# Mutating a nanobody against very short patch repair endonuclease, one candidate at a time

The target is very short patch repair endonuclease.

Target sequence: MADVHTPEQRSFNMSRVKSKDTKPELMVRKFLHAHGFRYKLHDNTLPGKPDIVLPKYKTVIFVHGCFYHGHEGCRYFVVPKTRTEWWLNKINGNRLRDAANNARISEANWRIVTVFECELKPKSRQLTLQNLLGLLKPIST

Starting nanobody: QVQLQESGGGLVQAGGSLRLSCAVSGITFSSSDLYWYRQAPGKQRELVAIIYGETITIYADSAKGRFTISRDNTKNTVYLQMDNLKPEDTAVYYCNARVSSQDYWGQGTQVTVSS

The predicted pose of the binder on its target:
């Protein structure tokens, strides 16, 4: 691949490739911040590198793309017609990895919340974010 | 109150078969994704099989071709049929249900495969 970009374009392109700072993830973080929640964005001690970690509530949040995480029944999960078996194997591998990470997080007594990106589209966004508030209860002593 | 109760474990000779059951109550079973995990002594809990909806099944490599996950929505029960068992399959087997972003776990059932 020939590099035809200027230094400014290369820097700009690298910033656009950050997989951890998706628009849906930012939406959830802004919502939590606006409602007074304190969170961590990255915790190397937790499997699967949850997108959002809320220690006060012993809760982690994953914000999953519907395609790569195989959100079944979702109109945004359409398996490609080319290399179909290869893509299914990759998506199912992700599903298996997600399940394995969830088990390890649960063993550490964390609650796991998974939000798919389709649930953050305008029609469902308000309900999804309000339901999230209902799930976040402080740890009882 | 959500309850998951595994049964069907036990001692079996290598090459044998067992059918595990997990009865689920307190959630809408038909909308749940269902999982079987196992944990051998001194090892991390590992995924064995997934069933999404009624027909989409996914297996870990260790289970492919030998284990079958299924569900019966009239009995609110998920099953794991385990054939051609090996000593390496010795573990506590757990069922797990995921509904509306929440996980629910059973207490586990012991499977012991003698050589």

Every structure and every binding effect described here is computed from structure-based predictions; none of it has been measured.

## 1. Q102V

Residues are numbered sequentially along each chain, so these are not standard antibody numbers. Gln102 sits in the nanobody's CDR3 and packs against the target's Leu135. The mutation puts valine there.

Introduced into the starting design, Q102V produces a predicted loss in binding to the target, so the start remains the incumbent. Val102 still packs on Leu135, and nearby Gln39 and Trp105 pick up hydrogen bonds to the target's Glu107 and Ser106. The contacts therefore don't explain the loss.

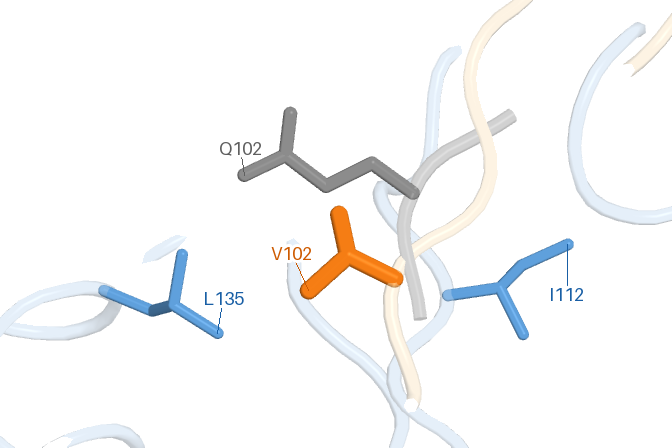
Close-up of Q102V, with the old side chain in gray, the new one in orange and the target's Ile112 and Leu135 in blue. Dashes in these pictures mark polar contacts in a single prediction; the description keeps to bonds found in a majority of the models.

## 2. S101G

Ser101, also in CDR3, packs on the target's Val113, and its side chain hydrogen-bonds to the backbone of Thr114. Glycine removes that side chain altogether.

By the model's reckoning, S101G appears to be neutral, and the incumbent stays. Gly101 holds on to Thr114 through a backbone-to-backbone hydrogen bond. A likely reading is that the small serine side chain adds little beyond what the backbone can supply.

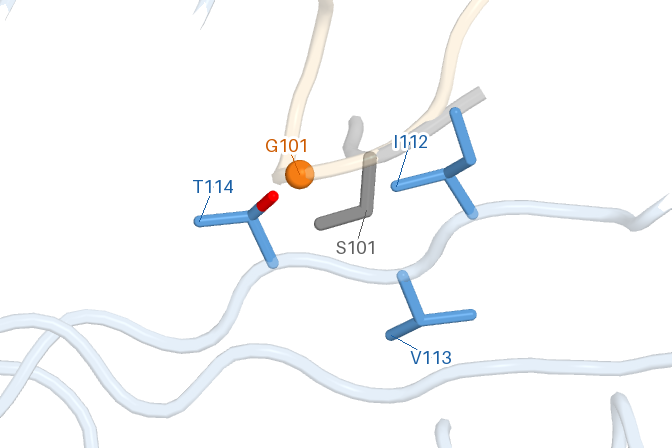
Close-up of S101G beside the target's Ile112, Val113 and Thr114.

## 3. R98H/Q102V

This candidate changes two CDR3 positions. Arg98 packs on the target's Ile112 and hydrogen-bonds to that residue's backbone and to Thr114. Gln102 packs on Leu135, as before.

Predicted engagement of the target by the R98H/Q102V variant wanes sharply, and the incumbent stays. The model can't place this complex with confidence, so there are no new contacts worth reading. Q102V alone gave a smaller loss, which suggests R98H does much of the damage; histidine is shorter than arginine and carries less positive charge.

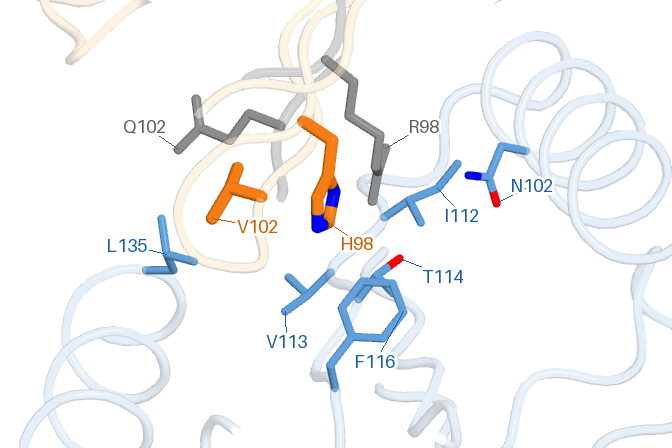
Close-up of R98H/Q102V, with the target's Asn102, Ile112, Val113, Thr114, Phe116 and Leu135 drawn.

## 4. V99A

Val99 is in CDR3 but has no steady contact with the target. The mutation trims it to alanine.

The V99A variant of the binder keeps its predicted affinity, and the incumbent stays. Ala99 makes no steady contact either. Elsewhere, Arg45 gains a hydrogen bond from its backbone to the target's Glu107, and Trp105 gains one to Ser106, without a visible payoff. The neutral result fits a side chain that wasn't touching the target to begin with.

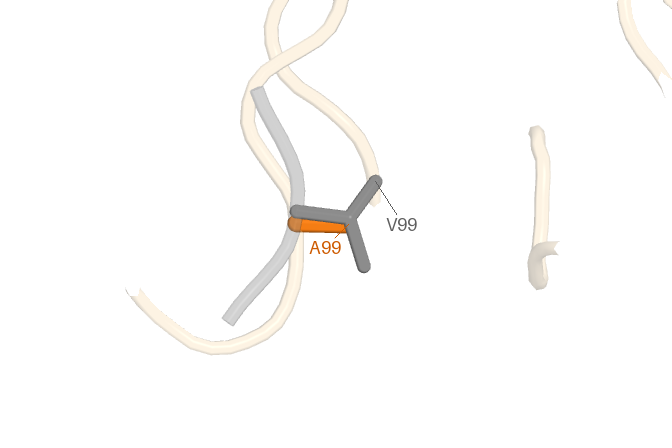
Close-up of V99A, where no target residue is close enough to be drawn.

## 5. G53S/Q102V

Two loops change here. Gly53 in CDR2 has no steady contact with the target, while Gln102 in CDR3 packs on Leu135.

Introduced into the incumbent, G53S/Q102V produces a predicted gain in binding to the target, and the pair is carried forward. Ser53 still makes no steady contact, and Val102 now only grazes the target's Ile112. Since Q102V alone was predicted to hurt, G53S seems to matter in this pairing, but it was never tried by itself and the contacts don't show how it would help.

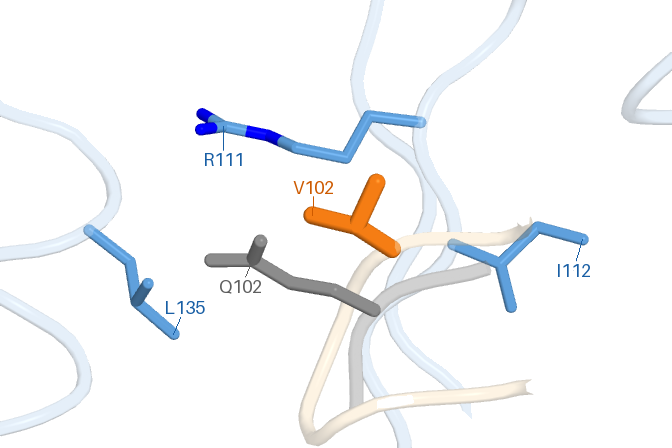
Close-up of Q102V in this double mutant, with the target's Arg111, Ile112 and Leu135.

## 6. D103Q

The incumbent now carries Ser53 and Val102. Next along CDR3 is Asp103, which makes only marginal contact with the target's Asn102, Ser106 and Ile112. The mutation swaps its negative charge for a longer, neutral side chain.

According to the predictions, D103Q appears to boost binding, and it becomes part of the incumbent. Gln103 packs on Ile112 and forms a backbone-to-backbone hydrogen bond with it. Arg98 also gains contacts: a hydrogen bond to the backbone of Thr114, packing on Phe116 and a salt bridge with Glu119. Glutamine's extra length and lack of charge probably suit hydrophobic Ile112 better.

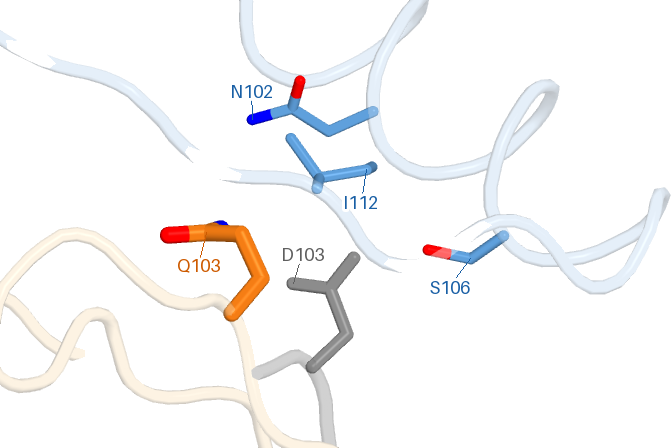
Close-up of D103Q facing the target's Asn102, Ser106 and Ile112.

## 7. E54S

Glu54 lies in CDR2 and has no steady contact with the target. Serine is shorter and uncharged.

Predicted engagement of the target by the E54S variant wanes, so the incumbent stays. That happens even though Ser54 gains both packing and a hydrogen bond with the target's Glu72. Over in CDR3, Gln103 gives up its packing and backbone hydrogen bond with Ile112 and rests on Asn102 instead. Losing that hydrophobic contact may outweigh the new polar one.

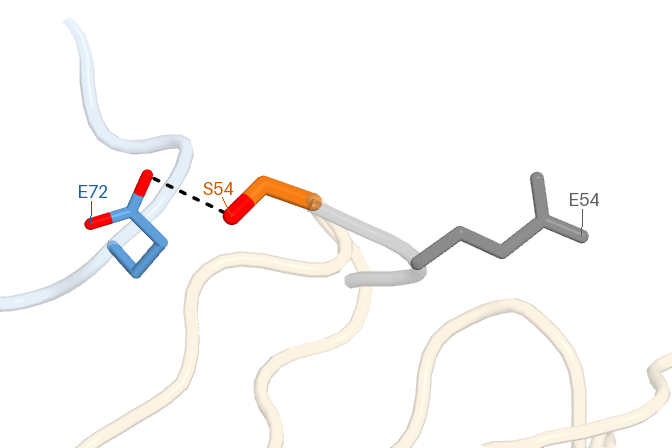
Close-up of E54S, the old binder laid onto the new pose, with the target's Glu72.

## 8. I58Y/V102I

Ile58, at the end of the CDR2 region, packs on the target's Asn92, Arg95 and Leu96. Val102 in CDR3 now packs on Arg111 and Leu135. The first mutation brings in a large aromatic residue, the second a slightly bigger aliphatic one.

The I58Y/V102I variant of the binder loses a large amount of predicted affinity, and the incumbent stays. Ile102 keeps the contacts valine had. Tyr58 hydrogen-bonds to Asn92 and Arg95 and packs on Glu72 and Arg95, but leaves Leu96, while Tyr37 drops its hydrogen bond to the backbone of Ala99. Tyrosine may be too bulky at position 58, though the pair doesn't isolate it.

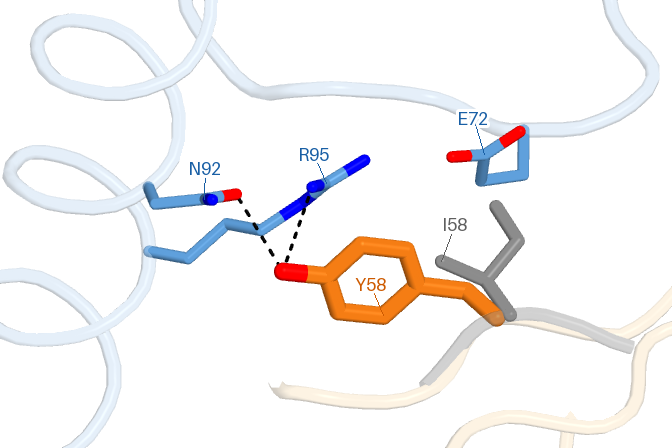
Close-up of I58Y, the old binder laid onto the new pose, with the target's Glu72, Asn92 and Arg95.

## 9. Q103S

Gln103 packs on the target's Ile112 and shares a backbone-to-backbone hydrogen bond with it. This mutation shortens the side chain while keeping it neutral and polar.

Introduced into the incumbent, Q103S produces a predicted loss in binding to the target, so glutamine stays. Ser103 hardly reaches Ile112, and Arg98 loses its salt bridge with Glu119. Serine is probably just too short to cover Ile112, so being uncharged isn't enough at this position.

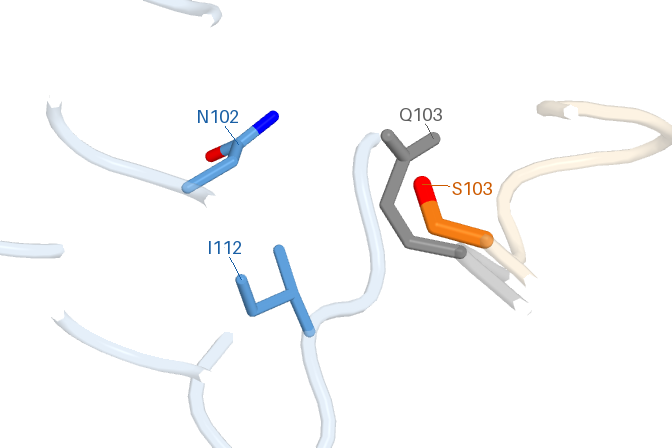
Close-up of Q103S near the target's Asn102 and Ile112.

## 10. I56Y

Ile56 in CDR2 packs on the target's Glu72. Tyrosine adds size, an aromatic ring and a hydroxyl.

On the model's evidence, I56Y appears to be neutral, and the incumbent stays. Tyr56 keeps the packing on Glu72 and adds a hydrogen bond to Asn92, while the binder's Glu54 moves up against Glu72. Those two glutamates carry like charges, which may cancel some of the benefit of the new hydrogen bond.

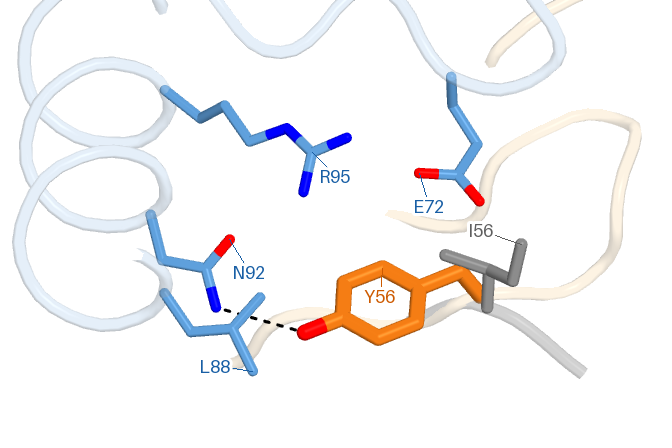
Close-up of I56Y with the target's Glu72, Leu88, Asn92 and Arg95.

## 11. I56K

Here is the same position with a different replacement. Ile56 packs on Glu72, and lysine would place a positive charge near that negative residue.

Predicted engagement of the target by the I56K variant wanes, and the incumbent stays. Lys56 packs on Glu72 but forms no salt bridge with it, and Glu54 again comes to rest on Glu72, as well as on Gly73. Opposite charges look promising on paper, but without a salt bridge there is probably little to repay swapping a hydrophobic side chain for a charged one.

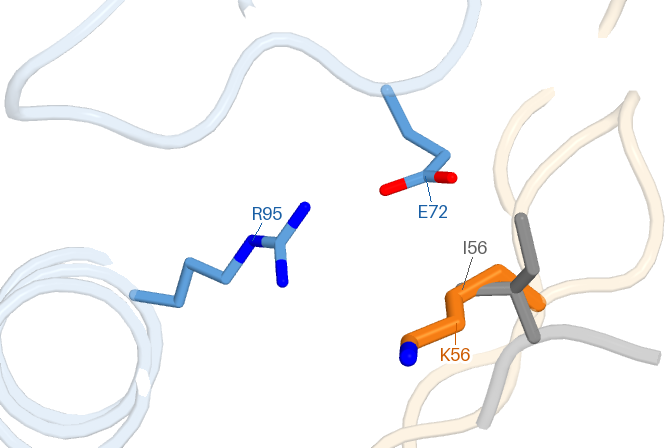
Close-up of I56K with the target's Glu72 and Arg95.

## 12. S31P

Ser31 is in CDR1 and has no steady contact with the target. The mutation installs proline.

The S31P variant of the binder gains predicted affinity, and proline is carried forward. Pro31 doesn't make a steady contact with the target either, and no other contact changes. The interface offers no explanation for this gain, so treat it as an observation rather than a rule.

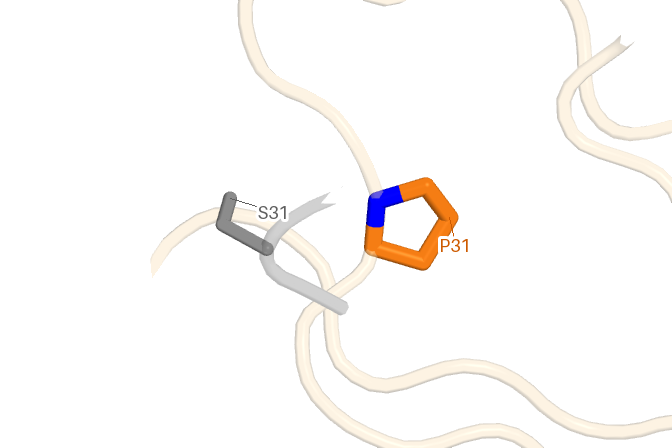
Close-up of S31P, the old binder laid onto the new pose, with no target residue close enough to be drawn.

## 13. S100R

The incumbent now has Pro31, Ser53, Val102 and Gln103. Ser100 in CDR3 has no steady contact with the target, and arginine gives it a long, positively charged side chain.

Introduced into the incumbent, S100R produces no net change in predicted binding to the target, and serine stays. Arg100 only brushes the target's Asn131. Extra reach and charge probably count for little when they find no firm partner.

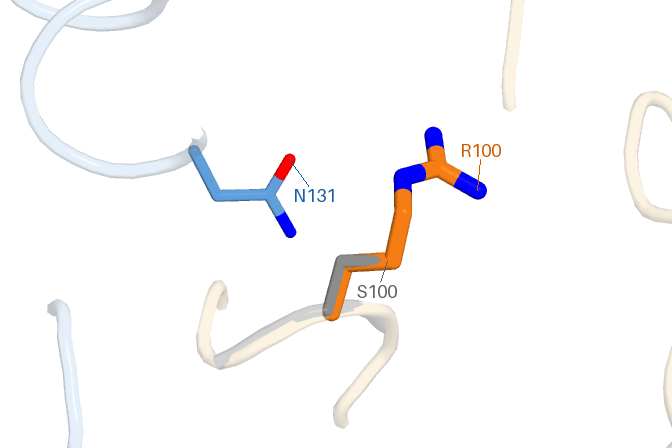
Close-up of S100R with the target's Asn131.

## 14. Y52F/I58Y

Both mutations are in the CDR2 region. Tyr52 packs on the target's Glu72 and Arg95 and hydrogen-bonds to Arg95. Ile58 packs on Asn92, Arg95 and Leu96.

In the computed comparison, Y52F/I58Y appears to compromise binding, and the incumbent stays. Phe52 keeps the packing but, lacking a hydroxyl, loses the hydrogen bond to Arg95. Tyr58 packs only on Asn92. Either change could contribute, and this pair can't separate them, but it is the second losing candidate in which Tyr58 gives up Leu96.

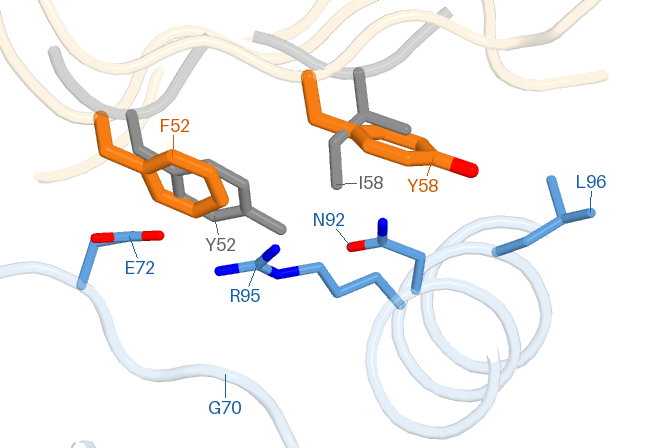
Close-up of Y52F/I58Y with the target's Gly70, Glu72, Asn92, Arg95 and Leu96.

## 15. I50L

Ile50 in CDR2 makes only light contact with the target's Arg95 and Ala99. Leucine is equally hydrophobic and similar in size, but branches differently.

Predicted engagement of the target by the I50L variant wanes, and the incumbent stays. Leu50 packs on Arg95, and Asp33 gains a salt bridge with the same residue. Against that, Leu47 leaves Leu96, Tyr52 loses its hydrogen bond to Arg95, and Ile56 comes off Glu72. The losses among the neighbors probably outweigh the gains.

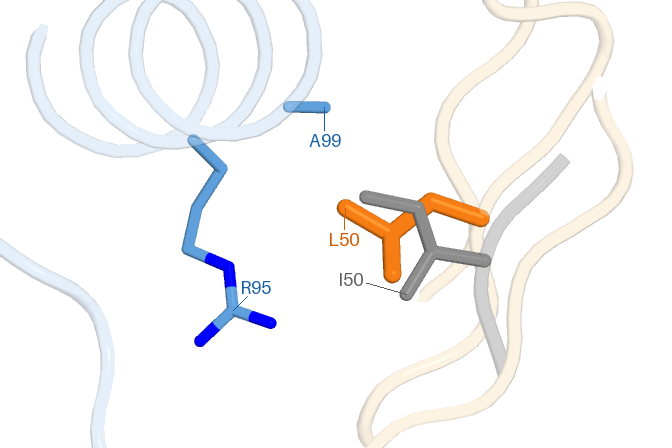
Close-up of I50L with the target's Arg95 and Ala99.

## 16. S101V/Q103Y

Two CDR3 positions change together. Ser101 has a backbone-to-backbone hydrogen bond with the target's Thr114. Gln103 has one with Ile112 and packs on it too.

The S101V/Q103Y variant of the binder keeps its predicted affinity, and the incumbent stays. Both backbone hydrogen bonds survive. Val101 adds packing on Val113 and Val115, and Tyr103 packs on Ile112 and Thr114, but Leu47 loses its contact with Leu96. The added hydrophobic contact may simply offset that loss.

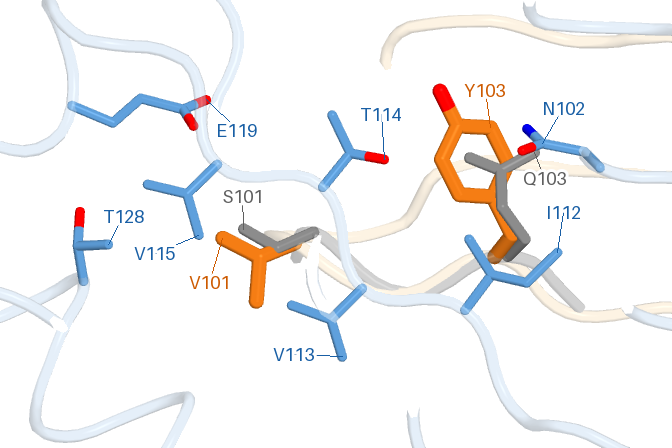
Close-up of S101V/Q103Y with the target's Asn102, Ile112, Val113, Thr114, Val115, Glu119 and Thr128.

## 17. S101D

Ser101 again, with its backbone hydrogen bond to Thr114. Aspartate brings a negative charge.

Introduced into the incumbent, S101D produces no net change in predicted binding to the target, and serine stays. Asp101 keeps the backbone bond and packs on Thr114, but sits close to the like-charged Glu119. Arg98 loses its salt bridge with Glu119 and its hydrogen bond to the Thr114 backbone. A drop would seem natural here, and the contacts don't explain why none is predicted.

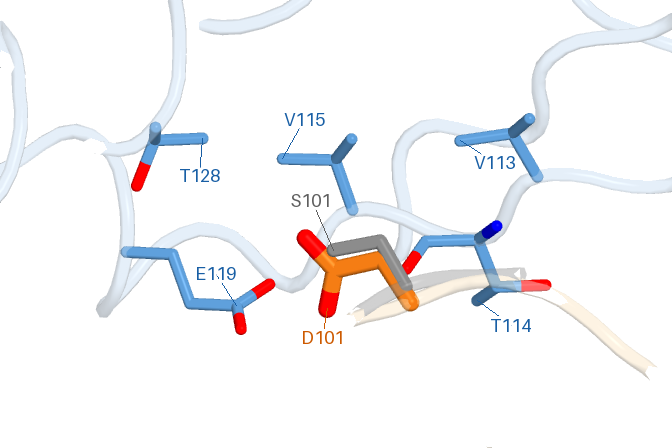
Close-up of S101D with the target's Val113, Thr114, Val115, Glu119 and Thr128.

## 18. I56M/R98L

Ile56 packs on the target's Glu72. Arg98 packs on Phe116, hydrogen-bonds to the Thr114 backbone and forms a salt bridge with Glu119. Methionine and leucine are both uncharged.

The model's verdict is that I56M/R98L appears to compromise binding, and the incumbent stays. Met56 barely meets Glu72 and Arg95, and Leu98 has no steady contact, although Ser101 gains a hydrogen bond to the Thr114 backbone. Leucine can't replace arginine's charge or hydrogen bonds, which probably contributes, but the two mutations aren't separated.

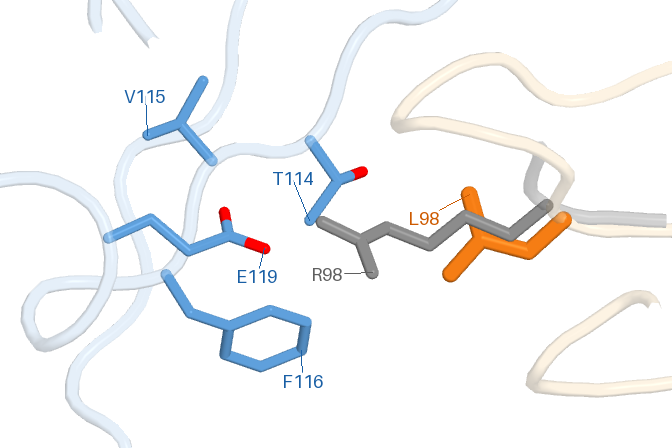
Close-up of R98L with the target's Thr114, Val115, Phe116 and Glu119.

## The best design

The incumbent after candidate 12 is the overall best. It carries S31P, G53S, Q102V and D103Q, and its predicted binding is far better than the start's.

Final nanobody: QVQLQESGGGLVQAGGSLRLSCAVSGITFSPSDLYWYRQAPGKQRELVAIIYSETITIYADSAKGRFTISRDNTKNTVYLQMDNLKPEDTAVYYCNARVSSVQYWGQGTQVTVSS

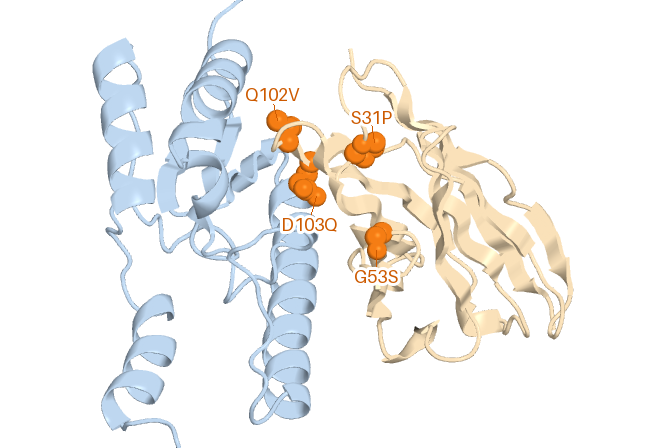
The whole final complex, with the target in pale blue, the binder in pale orange and the side chains that differ from the start as orange spheres.

## What this target wants from a binder

The predictions favor a hydrophobic patch on the binder against the target's Asn92, Arg95, Leu96, Ala99 and Ala103. Tyr35, Tyr37, Leu47 and Ile58 supply most of it. The first three were never mutated, so their importance is inferred from contacts alone. At 58, keep isoleucine: tyrosine appears in two losing pairs, though never by itself. At 50, isoleucine is preferred to leucine. Tyr52 is worth keeping for its hydrogen bond to Arg95, with the caveat that phenylalanine was tried only alongside I58Y.

Near Glu72, position 56 accepts isoleucine or tyrosine, while lysine is predicted to hurt. Don't assume that an opposite charge nearby will form a salt bridge. Leave Glu54 alone too, since serine lost there despite gaining contacts.

In CDR3, position 103 wants a neutral side chain long enough to cover Ile112. Glutamine beats aspartate and serine, and tyrosine is tolerated alongside S101V. Arginine looks best at 98, where histidine and leucine both appear in losing pairs, yet S101D removes some of its contacts at no predicted cost. Position 101 is forgiving as long as its backbone keeps hold of Thr114. Positions 99 and 100 gave neutral results.

Valine at 102 depends on context: it is predicted to hurt alone in the starting design but to help alongside Ser53. Both that pair and Pro31 are reminders that a predicted gain doesn't always show up as a new contact.